User: The target is a bacterial type II restriction endonuclease EcoO109IR domain-containing protein: MSIDQENIINNDQIIEKAKIFFKDEIVQNHIKNTEKLVNLKEFQVNPFLDKYKANFLEGNDDAISIAKALAYPRILGTSINTIFGNQLQKFCNTTLEGFSSTTSGIDIEFIDKIDHRKKYCQIKAGPNTINKDDIITIKNHFKGIRNLARTNHLQVGMTDCVVGVFYGETYELSNHYKKIDEDYPVYIGKEFWYRLTGDVNFYSKITDAIGEVAKEVNSKELVNNVIEKLAQQISQQSFDEI
The starting design is a 72-residue minibinder: SDEQEALTAADRAYRQVRRAFYDGNYDEAARLFRRAIEDQGVSLDLLENFMELFSDDPDERAFFQRLFSEER
What does the site look like?

Reply: All structures and binding effects here are computed, and none is measured. Binder helix 1 runs from the target's Asp115 and His116 past Glu191 and Arg195 to Lys178, Asp181 and Glu182. Helix 3 and a nearby loop meet Ile114, Lys190, Glu191 and Tyr194. Residues numbered above 100 are always the target's, and the others named are the binder's. Each mutant is compared with the reference, the best design so far.

User: What happens with p.Phe50Val and p.Phe54Lys?

Reply: This mutant ranks far worse, so the start remains the reference. Both helix 3 rings rest on the target's Ile114, and Phe54 also meets Glu191 and Tyr194. The mutant cannot be placed reliably, but losing hydrophobic cover is a plausible cause.

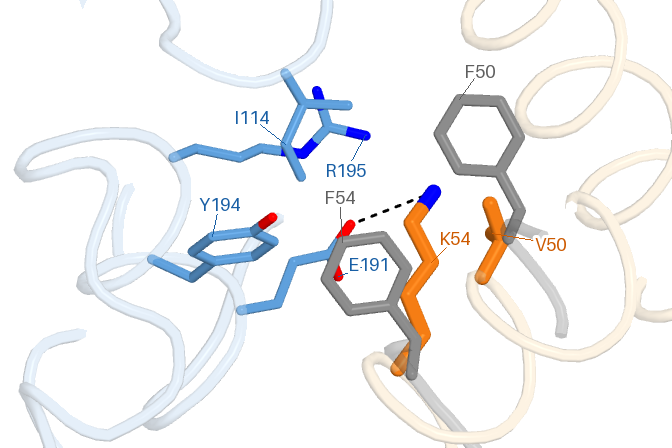
The mutations p.Phe54Lys and p.Phe50Val, old side chains gray and new ones orange, with target Ile114, Glu191, Tyr194 and Arg195 in blue. The close-ups each come from a single predicted structure, whose polar contacts are dashed; the text counts only contacts that most of the models share.

User: And p.Leu7Met with p.Tyr14Phe?

Reply: The pair is predicted to improve binding and becomes the reference. On helix 1, Met7 keeps leucine's contact with Asp115 and also reaches Ile114, while neither ring at 14 steadily touches the target. Elsewhere, Tyr22 gains contact with Tyr171 and Arg19 loses its salt bridge to Glu182. Added packing may help, though neither mutation is isolated.

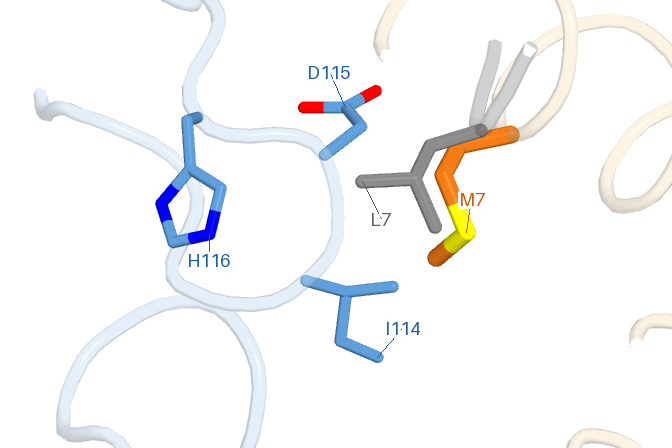
The mutation p.Leu7Met beside target Ile114, Asp115 and His116.

User: What about p.Gln4Ile and p.Asp56Pro?

Reply: They are expected to reduce affinity and are dropped. Gln4 hydrogen-bonds to the His116 backbone, and Asp56 in the loop forms a salt bridge with Lys190. Neither replacement side chain can make those bonds, though no dependable model shows the new arrangement.

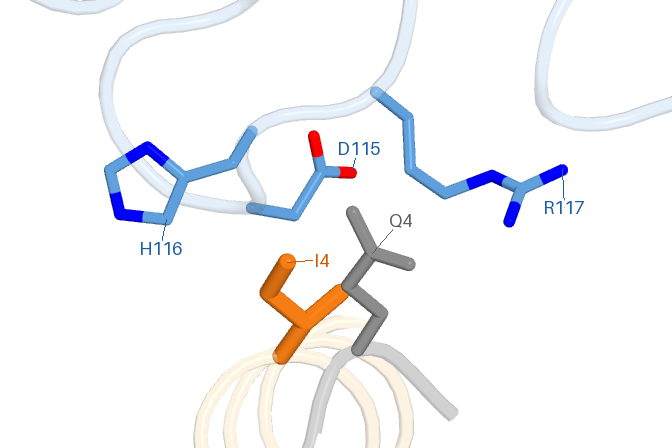
The mutation p.Gln4Ile beside target Asp115, His116 and Arg117.

User: How do p.Arg19Ile and p.Asp23Asn fare?

Reply: They rank about level with the reference, which stays. Packing at position 19 moves from Glu182 to Asp181, and Asp23's salt bridge with Lys178 fades to a glancing touch. The contacts do not explain why that loss is tolerated.

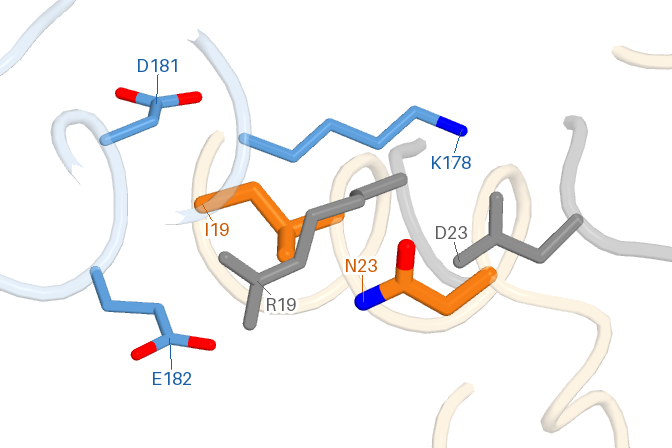
The mutations p.Arg19Ile and p.Asp23Asn with target Lys178, Asp181 and Glu182.

User: What do p.Met7Ile and p.Tyr26Arg do?

Reply: Predicted binding is essentially unchanged, and neither is kept. Isoleucine, also hydrophobic, lies against Ile114 and Asp115 as methionine does. Position 26, on helix 2, makes no lasting target contact either way.

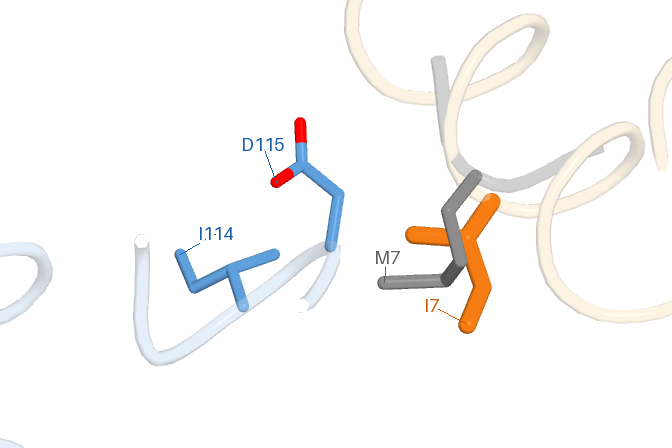
The mutation p.Met7Ile with target Ile114 and Asp115.

User: And p.Phe50Ala with p.Asp56Asn?

Reply: These are predicted to impair binding greatly and are discarded. Alanine removes the ring lying on Ile114, and asparagine removes the charge paired with Lys190. Either loss could matter, and the mutant's position on the target is uncertain.

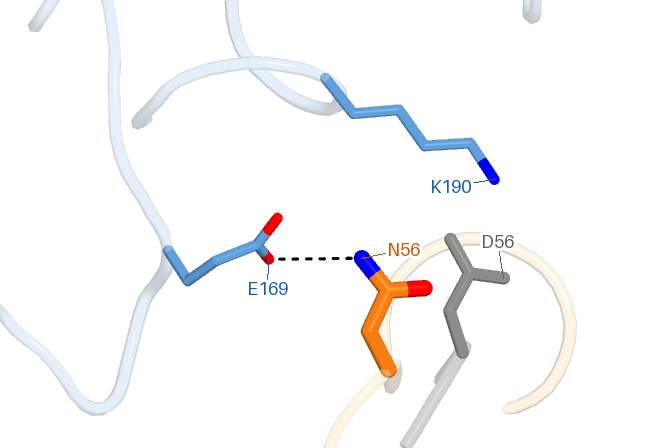
The mutation p.Asp56Asn near target Glu169 and Lys190.

User: What comes of p.Gln4Pro and p.Gln40Gly?

Reply: The mutant ranks worse, so the reference stands. Pro4 only grazes Asp115, giving up glutamine's hydrogen bond to the His116 backbone. Position 40, on helix 2, has no steady contact before or after. Proline and glycine can both destabilize helices, which may contribute.

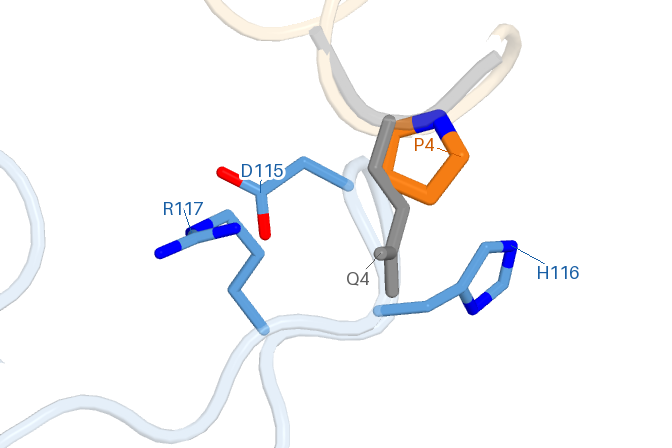
The mutation p.Gln4Pro near target Asp115, His116 and Arg117.

User: How about p.Met7Ile with p.Asp11Ser?

Reply: This pair is expected to enhance affinity greatly and becomes the reference. Asp11 forms a salt bridge with Arg195 but sits close to the negative Asp115 and Glu191. Neutral Ser11 hydrogen-bonds to Arg195, probably keeping the partner while relieving repulsion. Ile7 retains methionine's contacts and made little difference alongside p.Tyr26Arg, which points to serine as the main cause. Gln4 also gains hydrogen bonds to Arg117 and the Asp115 backbone, and Thr8 meets Thr159, while Arg18 and Tyr22 lose packing against Thr170.

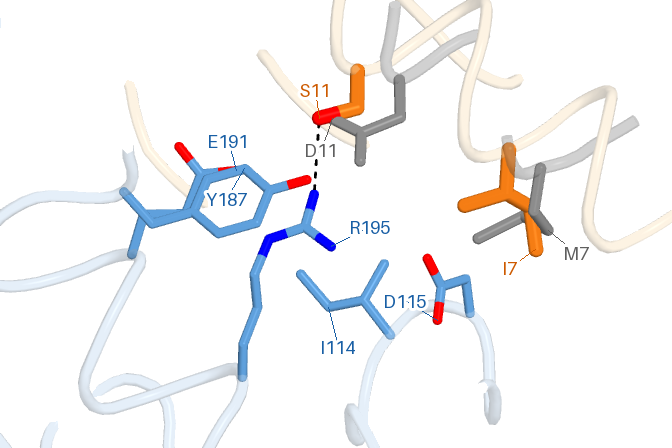
The mutations p.Asp11Ser and p.Met7Ile with target Ile114, Asp115, Tyr187, Glu191 and Arg195.

User: What happens with p.Gln4Glu and p.Tyr22Val?

Reply: They rank far worse and are left out. In the reference, Gln4 bonds to Arg117 and the backbones of Asp115 and His116, while Tyr22 leans on Tyr171. No trustworthy complex emerges for the mutant. Glutamate's side chain cannot donate hydrogen bonds and may be repelled by Asp115, but this pair alone cannot assign blame.

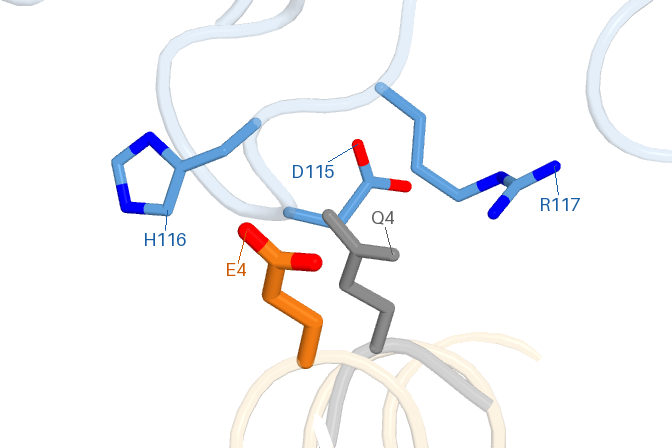
The mutation p.Gln4Glu with target Asp115, His116 and Arg117.

User: And p.Gln16Phe alone?

Reply: It is predicted to improve binding and is carried forward. Gln16, on helix 1, has no stable target contact, whereas the ring brushes Asp181 and Glu182. Such light contact hardly explains the gain by itself.

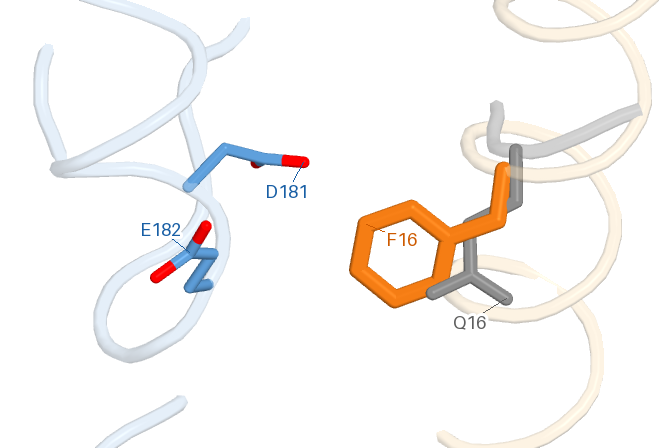
The mutation p.Gln16Phe beside target Asp181 and Glu182.

User: What does p.Tyr26Arg do by itself?

Reply: Expected affinity stays about the same, so Tyr26 remains. Neither residue engages the target steadily. Gln4 loses its hydrogen bond to Arg117, at no evident cost.

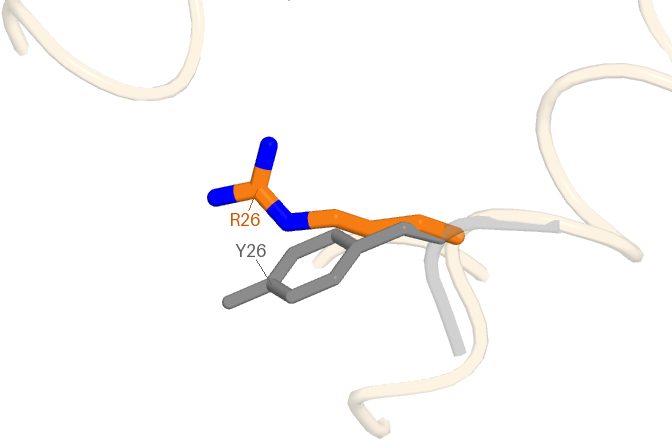
The mutation p.Tyr26Arg, with no target residue close enough to draw.

User: How does p.Arg19Tyr fare?

Reply: It ranks better and becomes the reference. By now Arg19 lies against Lys178 and forms a salt bridge with Asp181. Tyrosine fits against Thr170, Leu173, Lys178 and Asp181, and hydrogen-bonds to Asp181, so broader packing with a polar bond retained plausibly outweighs the lost charge pair. Phe16 also settles onto Asp181 and Glu182, although Ile7 leaves Ile114 and Arg15 approaches the similarly charged Arg195.

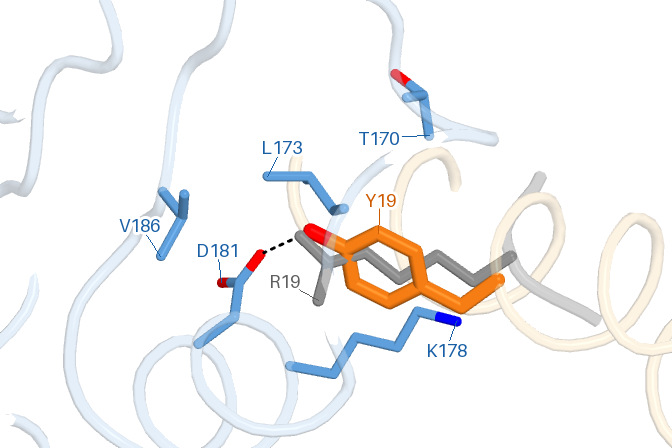
The mutation p.Arg19Tyr among target Thr170, Leu173, Lys178, Asp181 and Val186.

User: What about p.Phe50Trp?

Reply: Little change in binding is predicted, and Phe50 stays. The larger ring keeps Ile114 and adds Glu191. However, Leu53 loses Tyr194, Phe54 loses Ile114 and Asp56 loses its salt bridge with Lys190, so gains and losses may cancel.

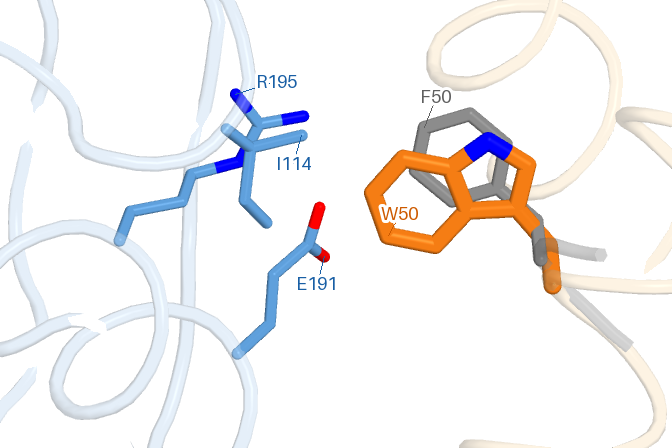
The mutation p.Phe50Trp with target Ile114, Glu191 and Arg195.

User: And p.Ile7Asn with p.Asp56Thr?

Reply: The mutant ranks about the same and is not adopted. Asn7 touches Asp115 as isoleucine does, while Thr56 gives up the Lys190 salt bridge and finds no steady partner. That bridge seems dispensable here, hinting that the earlier setbacks involving position 56 owe more to the accompanying mutations, although the substitutions and reference differ.

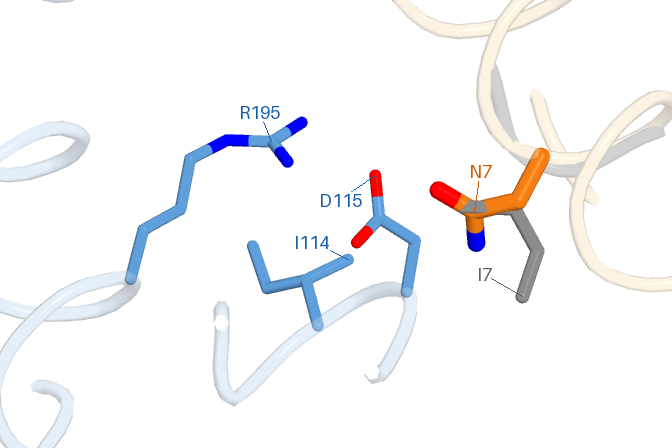
The mutation p.Ile7Asn near target Ile114, Asp115 and Arg195.

User: What does p.Tyr22Val do alone?

Reply: It leaves predicted affinity roughly unchanged, and Tyr22 is retained. Valine still reaches Tyr171, so the ring appears unnecessary. This makes p.Gln4Glu the likelier culprit in the earlier pair, though the reference has since changed.

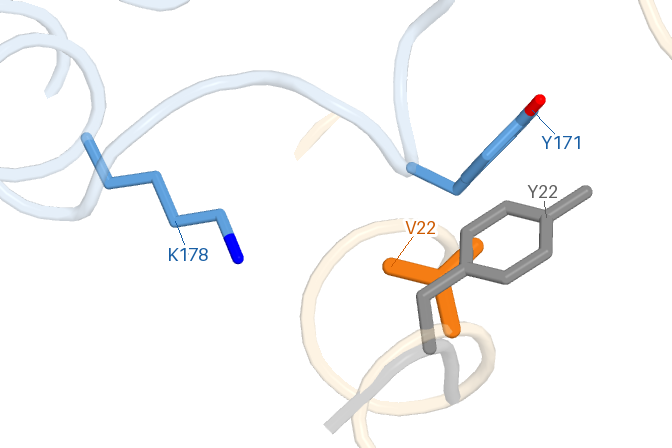
The mutation p.Tyr22Val beside target Tyr171 and Lys178.

User: How about p.Phe16Arg?

Reply: It ranks about level, so the reference holds. Phe16 rests on Asp181 and Glu182, whereas arginine only skims Glu182. Attraction to this acidic patch might offset the lost packing, but no salt bridge appears.

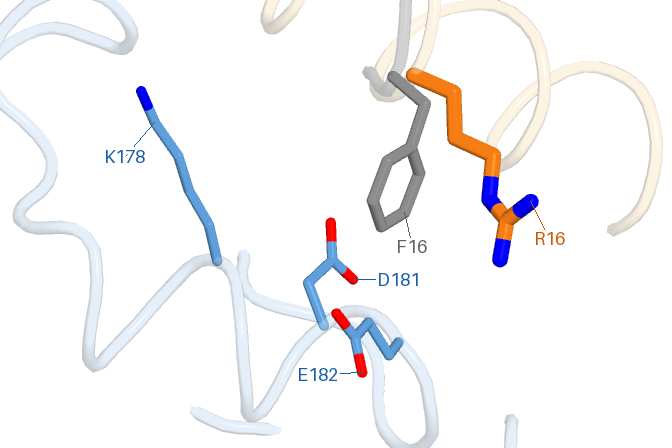
The mutation p.Phe16Arg near target Lys178, Asp181 and Glu182.

User: Which design is best overall?

Reply: The one carrying p.Leu7Ile, p.Asp11Ser, p.Tyr14Phe, p.Gln16Phe and p.Arg19Tyr. It ranks far better than the start, and its interface is modelled with confidence: SDEQEAITAASRAFRFVRYAFYDGNYDEAARLFRRAIEDQGVSLDLLENFMELFSDDPDERAFFQRLFSEER

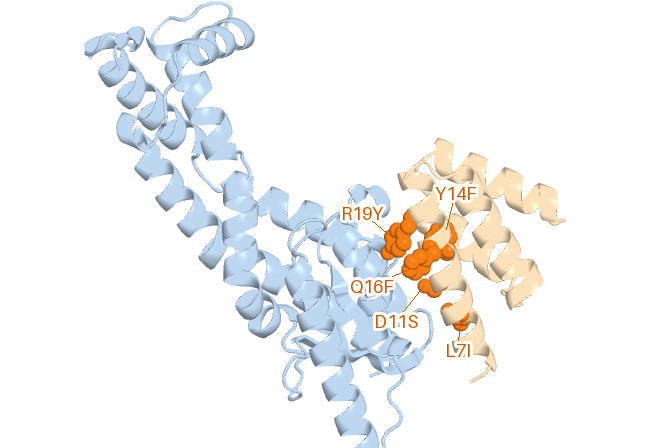
The whole final complex, with the target pale blue, the binder pale orange and side chains that differ from the start as orange spheres.

User: What does this target want from a binder?

Reply: On helix 1, the predictions favor glutamine at 4 to bond with the target around Asp115 and Arg117, and a small, neutral, polar residue at 11 to reach Arg195 between acidic neighbors. They favor tyrosine at 19, combining broad packing with a hydrogen bond to Asp181. Phenylalanine at 16 beats glutamine, with arginine doing about as well. On helix 3, they favor keeping aromatics at 50 and 54 over Ile114 and Tyr194, although those rings are only removed in double mutants, and tryptophan at 50 adds nothing overall.

Positions 7, 22 and 26 look tolerant, and the salt bridges from 23 and 56 appear optional. The predictions argue against negative charge at 11, against glutamate, isoleucine or proline at 4, each seen only with a second mutation, and against stripping the rings from helix 3.